# Tuning a minibinder against ThiS

ThiS is a small sulfur carrier protein, here from a Nitrososphaeria archaeon. The site in question spans strands and neighboring loops, has charged residues at its edges, and runs into the C-terminal tail.

Target sequence: MTKVRTKYLAAMREFTEKPGEEIELPENATITTYIEEILKRYPEAKKYLLSNDGKLRDGINVAVNGDVVPRSRYEQTLLRDGDEVVIIPPIAGG

The binder is a 65-residue miniprotein that meets ThiS with two helices.

Starting sequence: QPPGNAPLSPDEYEVAYLILKYYGAALRRGDHDSPETRELRAQAERLRREYGAAFREIMRELAAR

This is the structural model for those sequences.
Amino acid sequence: MTKVRTKYLAAMREFTEKPGEEIELPENATITTYIEEILKRYPEAKKYLLSNDGKLRDGINVAVNGDVVPRSRYEQTLLRDGDEVVIIPPIAGG
Amino acid sequence: QPPGNAPLSPDEYEVAYLILKYYGAALRRGDHDSPETRELRAQAERLRREYGAAFREIMRELAAR
């Protein structure tokens, strides 16, 4: 099992009712694995995070240890024990 | 949208801080044109335009690191 730390920002903090948590993932987990686990735990975040075609909405990014990861690499980016993963939404406004 | 100096909530301020931090990091790596950097740039430009006081404060905090 790989444990990652996640931080919840903006609406994600409301959906989860917490500022963050540790998440256990299977070995060889990727960013895609992380997103799937978040949606399993908090299905109400689906419309916030995903567009109707099931892709991550434009303007939402994922950072690992302070580095934004390209969406094209989500399936290849392995997460390690102790990594910090943050979903970064766009600024709400208008 | 009117140009403005709208306040950011504490949650929004934290998001804005990370957007500007990660945009700066991308530019320092020489990444000016990836889709991800373009998204960060659009948000940074929006912050400067609509939330100018918060934008300037965040830029000062990032420079003081």

Every structure and binding effect here comes from computation, not measurement. Mutations are always in the binder, and each mutant is built from and compared with the best design so far.

## Ala6Arg and Tyr22Val

Ala6 sits in a loop with no lasting target contact. Tyr22, on the first helix, rests against ThiS Ala63, Gly66, Val68 and Ile88. When Ala6Arg and Tyr22Val are introduced, the predicted complex is much tighter, and both are kept.

Arg6 also stays unengaged, while Val22 covers the same patch apart from Ala63. A compact hydrophobic group may suit this surface better than a ring, though neither mutation is tested alone.

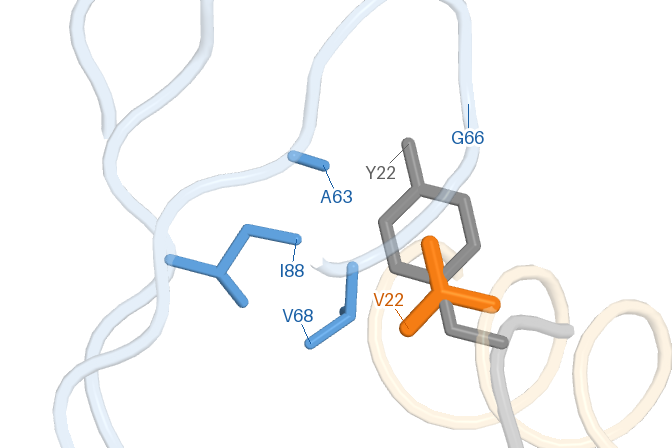
Tyr22Val beside ThiS Ala63, Gly66, Val68 and Ile88, with the old side chain gray, the new one orange and target residues blue. Dashes in these pictures mark polar contacts in a single prediction; only those that persist from model to model count as bonds in the text.

## Glu12Tyr and Leu47Ile

Glu12, on the first helix, grazes Ile91 in the target's tail, and Leu47 leans on that residue from the second helix. The mutations leave predicted affinity about the same, and neither is kept.

Tyr12 reaches ThiS Ala10, Ile91 and Ala92, while binder Ile47 and Arg46 both lie against Ile91. Extra contact does not automatically make a better design.

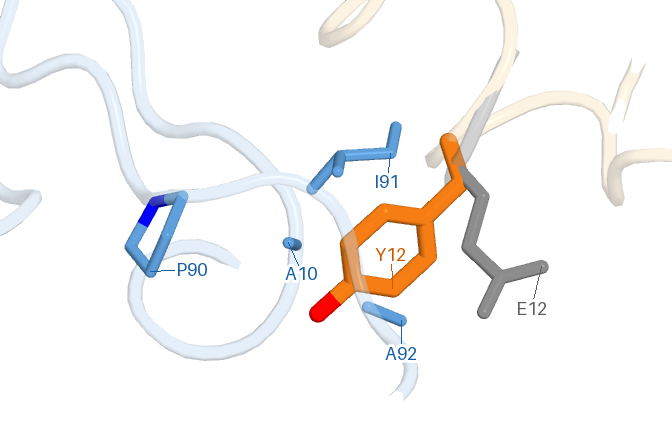
Glu12Tyr with ThiS Ala10, Pro90, Ile91 and Ala92.

## Ile19Leu and Gln43Lys

Ile19, on the first helix, contacts ThiS Ile91. Gln43, on the second, touches ThiS Pro90 and hydrogen-bonds to the Ile91 backbone. Bottom line on this pair: far poorer predicted binding.

The mutant cannot be placed reliably on the target. Lysine may be a poor substitute for the neutral amide, or leucine's branching may fit badly.

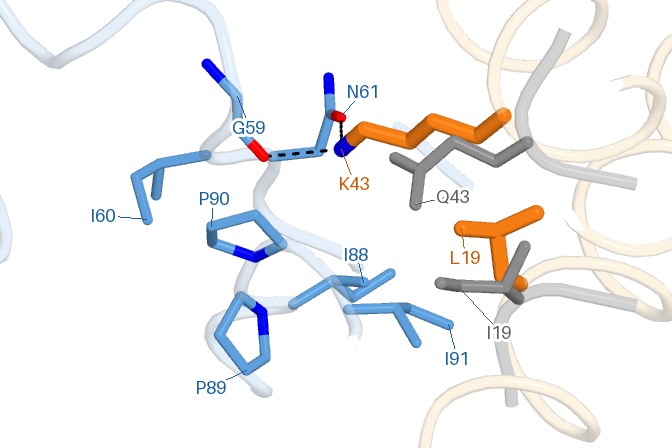
Gln43Lys and Ile19Leu near ThiS Asn61, Ile88, Pro90 and Ile91.

## Ala16Leu and Leu47Arg

Ala16, on the first helix, only brushes ThiS Ile91, whereas Leu47 sits against it. With leucine and arginine in their places, the modelled complex is much weaker.

No dependable binding arrangement emerges. Added bulk and charge around the hydrophobic Ile91 are a plausible cause.

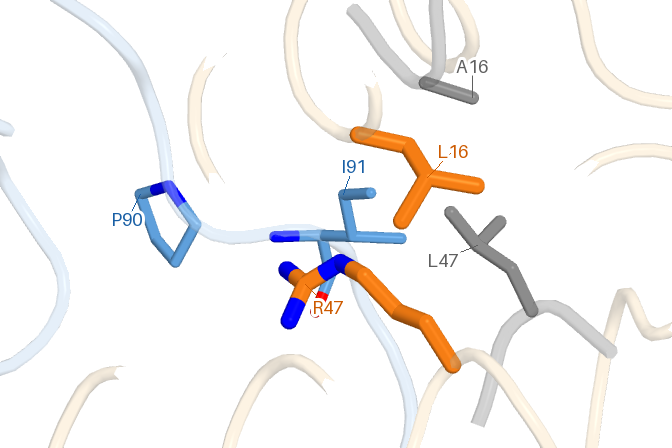
Leu47Arg and Ala16Leu around ThiS Pro90 and Ile91.

## Asp11Ala and Arg46Val

Asp11, on the first helix, forms a salt bridge with ThiS Arg13, though it also lies near the target's like-charged Glu14. Arg46, on the second, hydrogen-bonds to the ThiS Ile91 backbone. The mutations compromise predicted affinity.

Neither replacement holds a contact, and the binder's own Glu14 loses its salt bridge to ThiS Lys7. Losing these polar links probably outweighs any relief from repulsion.

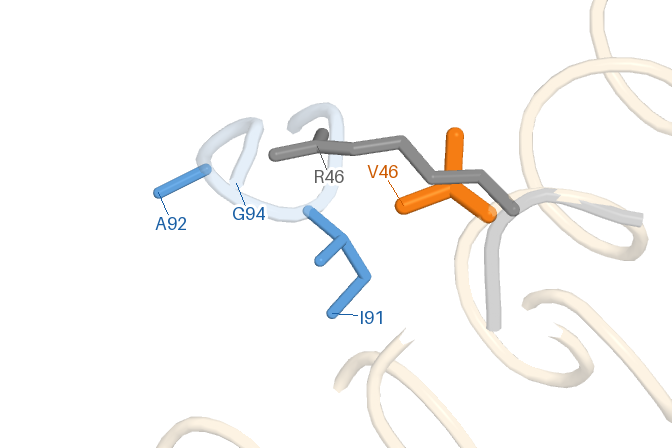
Arg46Val alongside ThiS Ile91, Ala92 and Gly94.

## Val22Leu and Glu39Pro

Val22 covers ThiS Gly66, Val68 and Ile88. Glu39, on the second helix, hydrogen-bonds to the target's Asn61 and Gly59 backbone. The verdict is much poorer computed binding.

Both new residues merely skim the target. Binder Gln43 lets go of the tail, and binder Glu14 loses its bridge to ThiS Lys7. Proline lacks a backbone NH and may distort the helix, while leucine may fit the patch less well.

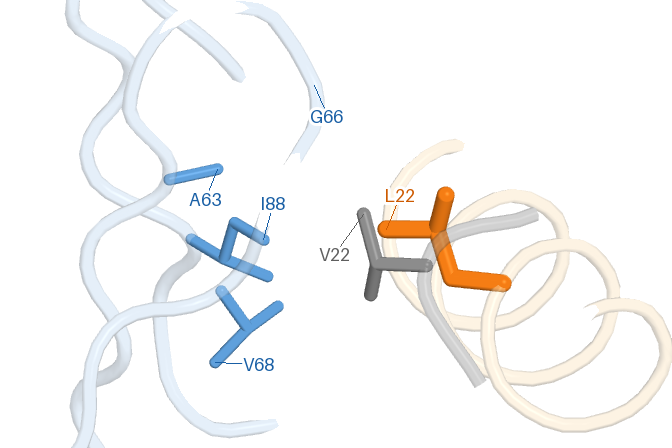
Val22Leu facing ThiS Ala63, Gly66, Val68 and Ile88.

## Glu36Gln and Arg46Ser

Glu36, on the second helix, lies against ThiS Val68 and Pro70 and hydrogen-bonds to the Arg71 backbone. Arg46 bonds to the ThiS Ile91 backbone. When both are replaced, the predicted complex is far weaker.

Gln36 preserves the packing but not the hydrogen bond, and Ser46 has no stable partner. Giving up backbone bonds with nothing in return is the likely cost.

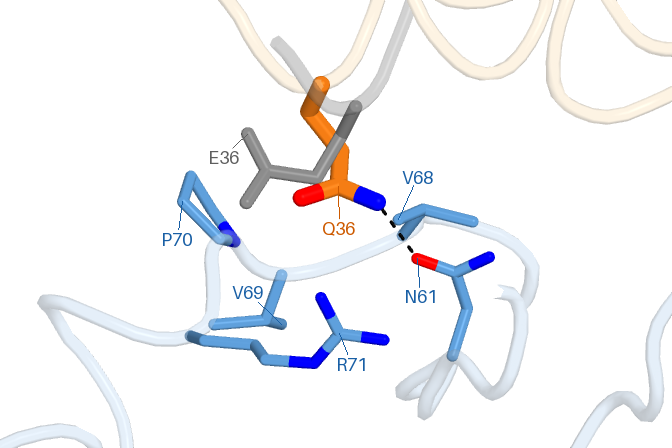
Glu36Gln with ThiS Asn61, Val68, Pro70 and Arg71.

## Ala25Tyr, Glu36Asn, Gln43Met and Leu47Phe

Ala25, on the first helix, lightly touches ThiS Gly66 and Asp67. Glu36 and Gln43 bond to the target's backbone, and Leu47 meets its Ile91. Together the mutations sharply reduce expected affinity.

The binder's position becomes uncertain, so contacts cannot identify a culprit. Crowding by the rings and lost hydrogen bonding are both possible.

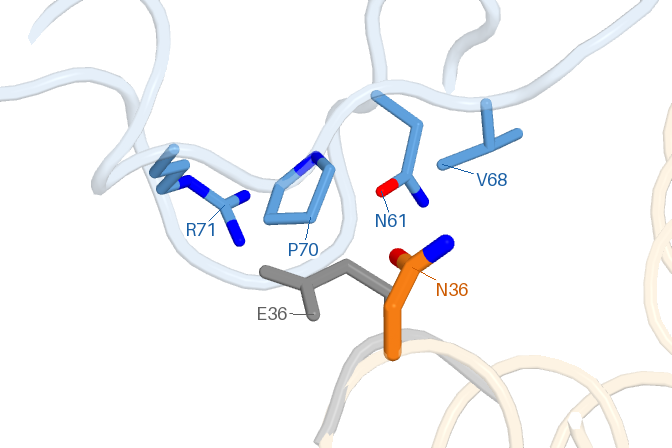
Glu36Asn, overlaid on the earlier design's pose, near ThiS Asn61, Val68, Pro70 and Arg71.

## Glu39Ser, Gln43Ser, Arg46Ile and Arg65Gln

Glu39 bonds to ThiS Gly59 and Asn61, and Gln43 and Arg46 to the ThiS Ile91 backbone. Arg65, at the binder's end, has no regular partner. Bottom line: improved predicted binding, and all four mutations carry forward.

Ser39 retains the bond to Asn61, and Ser43 both bonds to and packs against Ile91. Ile46 lies along ThiS Ile91, Ala92 and Gly93. Binder Glu50 now engages ThiS Gly93 and Gly94, although binder Val15 leaves Ile91. The shorter side chains may together let the tail settle along the second helix.

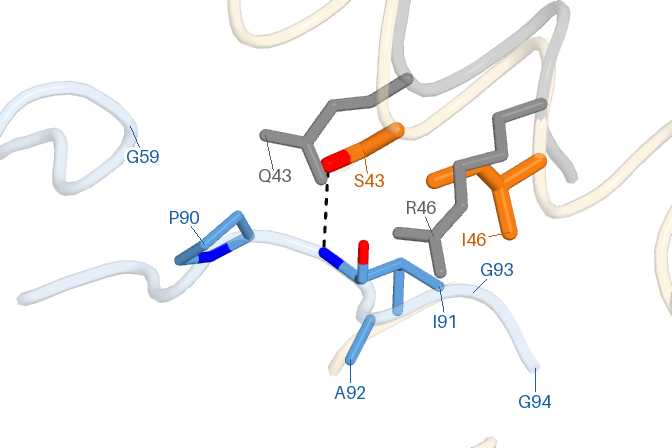
Arg46Ile and Gln43Ser beside the ThiS tail from Pro90 to Gly94.

## Asp11Met, Leu40Ile, Ile46Gln and Tyr51Phe

Asp11 pairs with ThiS Arg13, and Leu40, on the second helix, contacts ThiS Val68. Ile46 lines the tail, which the binder's loop residue Tyr51 just reaches. With these mutations, the computed complex is much weaker.

There is no trustworthy placement to inspect. Removing a salt bridge and making position 46 polar could both contribute.

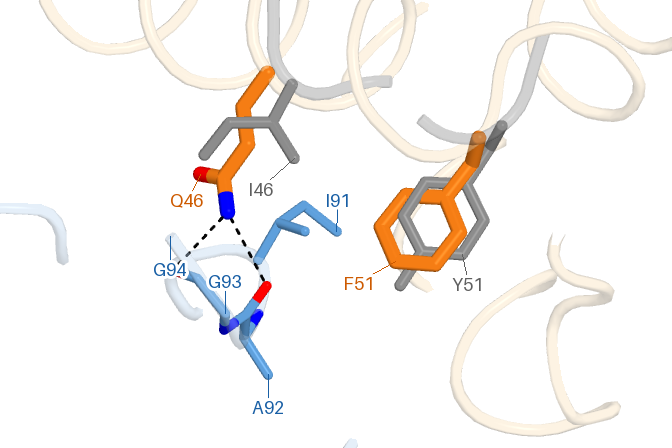
Ile46Gln and Tyr51Phe with ThiS Ile91, Ala92, Gly93 and Gly94.

## Val15Ile and Ile46Leu

Val15, on the first helix, touches ThiS Leu9 and Pro89, while Ile46 spans ThiS Ile91 to Gly93. These mutations severely compromise predicted affinity.

Ile15 trades Leu9 for Ile91, and Leu46 holds only Gly93. Binder Ser43 loses Ile91, and Glu50 stops packing against Gly93. The tail seems sensitive to side-chain shape even when the chemistry hardly changes.

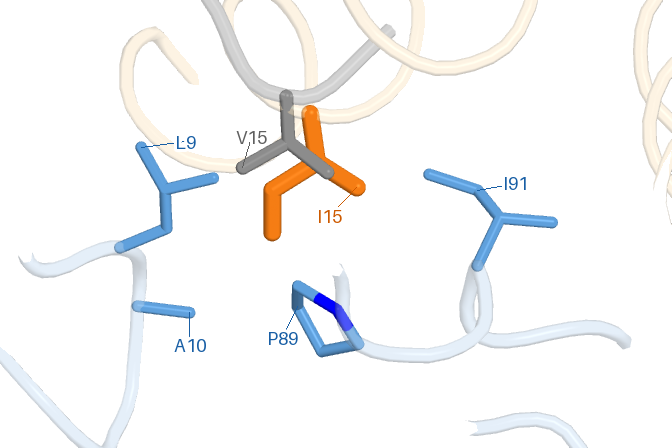
Val15Ile among ThiS Leu9, Ala10, Pro89 and Ile91.

## Leu40Met and Glu50Tyr

Leu40 rests on ThiS Val68. Glu50, at the end of the second helix, touches ThiS Gly93 and hydrogen-bonds to the Gly94 backbone. The upshot is far poorer modelled binding.

Met40 still meets Val68, but Tyr50 makes no lasting contact. Release of the tail's tip is the more visible explanation, though methionine may share the blame.

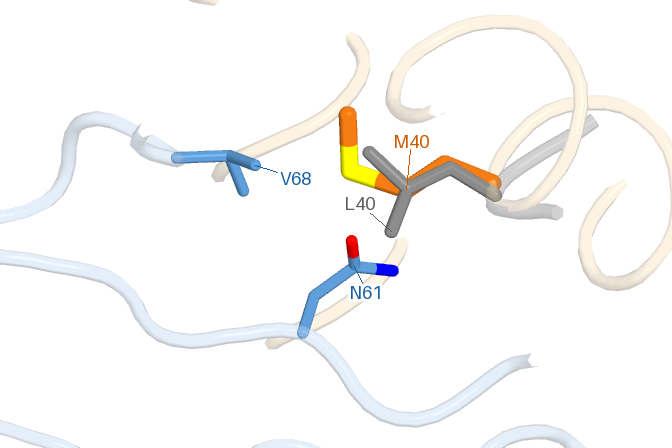
Leu40Met next to ThiS Asn61 and Val68.

## Leu18Tyr, Ala25Ser, Leu40Asn and Ile46Met

Leu18, on the first helix, meets the target's strand residues Val86 and Ile88. Ala25 skims ThiS Gly66 and Asp67, Leu40 covers ThiS Val68, and Ile46 follows the tail. When all four change, the predicted complex is much weaker.

Tyr18 adds contacts with ThiS Lys7 and Leu9, and Ser25 hydrogen-bonds to Asp67. However, Asn40 abandons Val68, Met46 keeps only ThiS Ile91, and binder Ser43 and Glu50 lose tail contacts. The gains apparently cannot offset those losses.

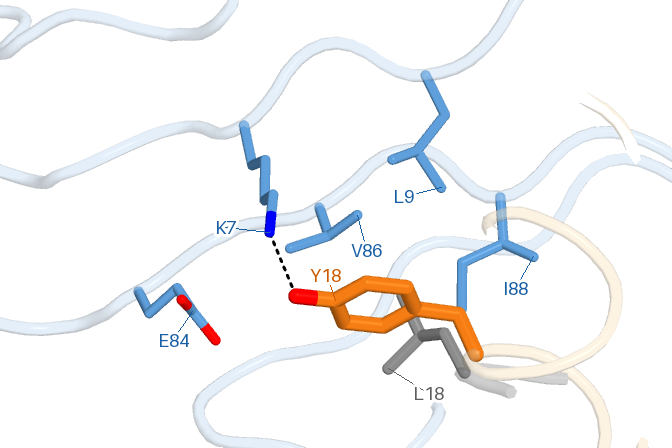
Leu18Tyr with ThiS Lys7, Leu9, Val86 and Ile88.

## Leu18Val and Gly24Leu

Leu18 sits on ThiS Val86 and Ile88, while Gly24, in the same helix, has no steady partner. The mutations boost predicted affinity, and both join the best design so far.

Val18 contacts ThiS Leu9 and Ile88, and binder Val22 gains ThiS Ala63. Leu24 stays off the target. Valine may seat the helix more snugly, and replacing glycine may stabilize it, but the effects cannot be separated.

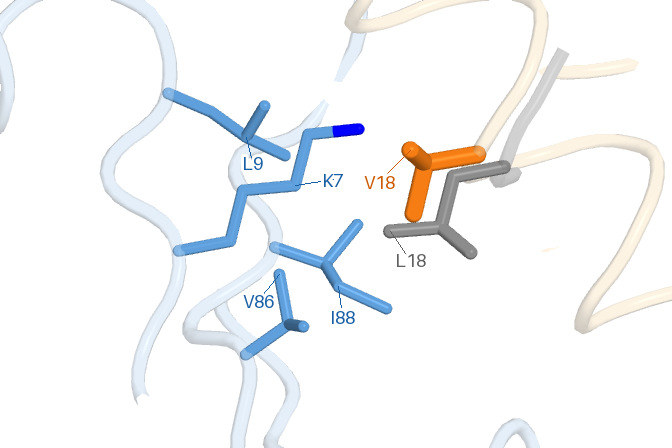
Leu18Val against ThiS Lys7, Leu9, Val86 and Ile88.

## Glu36Asp and Glu50Arg

Glu36 contacts ThiS Asn61, Val68 and Pro70 and bonds to the Arg71 backbone. Glu50 holds the tail's tip. Bottom line on these swaps: much poorer expected binding.

Asp36 gains a salt bridge with Arg71 and a hydrogen bond to Asn61, but loses Val68 and the backbone bond. Arg50 only grazes ThiS Gly93, and binder Val22 slips off Ala63 and Val68. The new polar links probably cannot repay the lost fit.

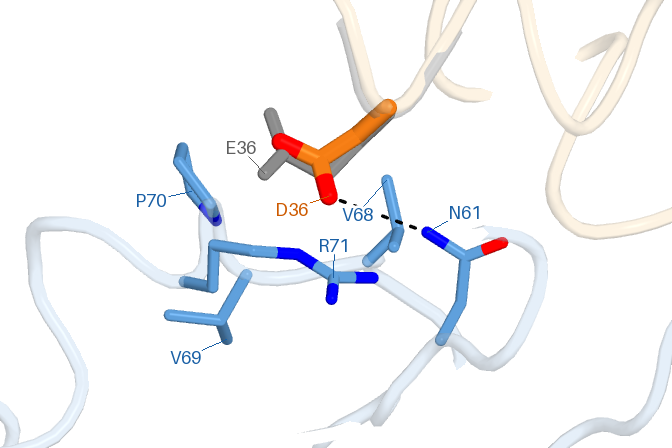
Glu36Asp near ThiS Asn61, Val68, Pro70 and Arg71.

## Ala25Glu, Leu40Gly, Ser43Ala and Leu47Ile

Ala25 borders ThiS Gly66 and Asp67, Leu40 meets ThiS Val68, and Ser43 and Leu47 engage ThiS Ile91. Once these mutations are introduced, the modelled complex is far weaker.

The binder shifts, and its Ile19 leaves the tail. Gly40 and Ala43 lose their contacts, Glu25 only brushes Gly66, and Ile47 stays on Ile91. Removing the leucine side chain and serine hydroxyl likely loosens the second helix's hold.

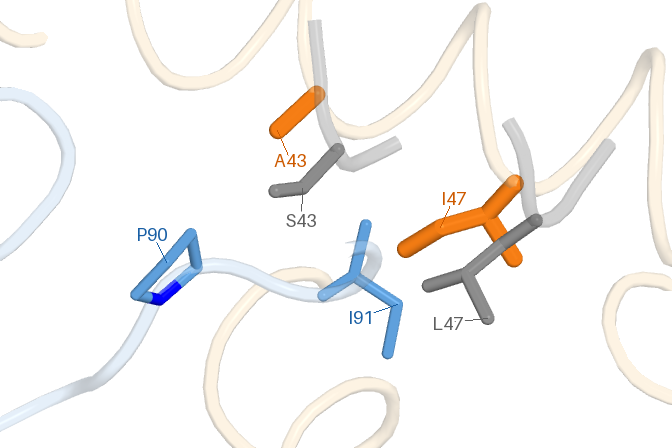
Ser43Ala and Leu47Ile beside ThiS Pro90 and Ile91.

## Ser39Trp and Glu50Ile

Ser39 hydrogen-bonds to ThiS Asn61, and Glu50 to the ThiS Gly94 backbone. The mutations greatly lower predicted affinity.

Trp39 presses against ThiS Asn61 and Ile88 without the hydrogen bond, and Ile50 disengages. Binder Ile19 and Val22 also lose some packing, suggesting that the bulky ring props the interface open while the tail's tip goes free.

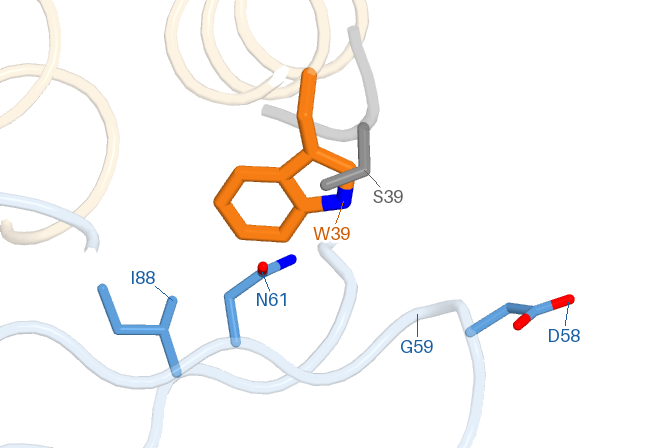
Ser39Trp with ThiS Asp58, Gly59, Asn61 and Ile88.

## The resulting design

The best design overall carries Ala6Arg, Leu18Val, Tyr22Val, Gly24Leu, Glu39Ser, Gln43Ser, Arg46Ile and Arg65Gln. It is predicted to bind far better than the start, with a confidently modelled interface.

Final sequence: QPPGNRPLSPDEYEVAYVILKVYLAALRRGDHDSPETRSLRASAEILRREYGAAFREIMRELAAQ

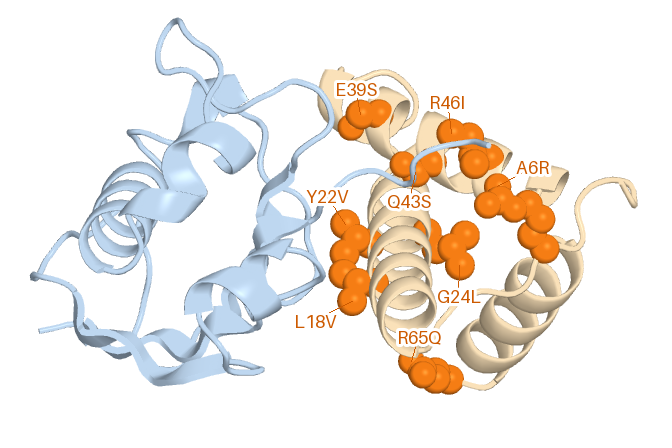
The whole final complex, with ThiS pale blue, the binder pale orange and side chains that differ from the start as orange spheres.

## What ThiS wants from a binder

On the first helix, the predictions favor compact hydrophobic residues. Val15, Val18, Ile19 and Val22 cover the target surface around Leu9, Val68 and Ile88 to Ile91. Complementary charges flank them: binder Asp11 and Glu14 pair with ThiS Arg13, binder Glu14 also with ThiS Lys7, and binder Arg29 with ThiS Asp67.

On the second helix, they favor Glu36 reaching the target's Arg71 backbone, a small polar Ser39 at its Asn61, and Leu40 on its Val68. The target's tail is best held by Ser43 and Glu50 bonding to its backbone, with the hydrophobic Ile46 and Leu47 between them.

Because mutations come in groups, advice on any single position is an inference. Still, the predictions disfavor proline or a bulky ring at binder position 39, positive charge at 43, 47 or 50, and even similar replacements for Glu36, Leu40 or Ile46. Above all, they favor keeping the hydrophobic patch and the tail engaged together over gaining new contacts at the expense of either.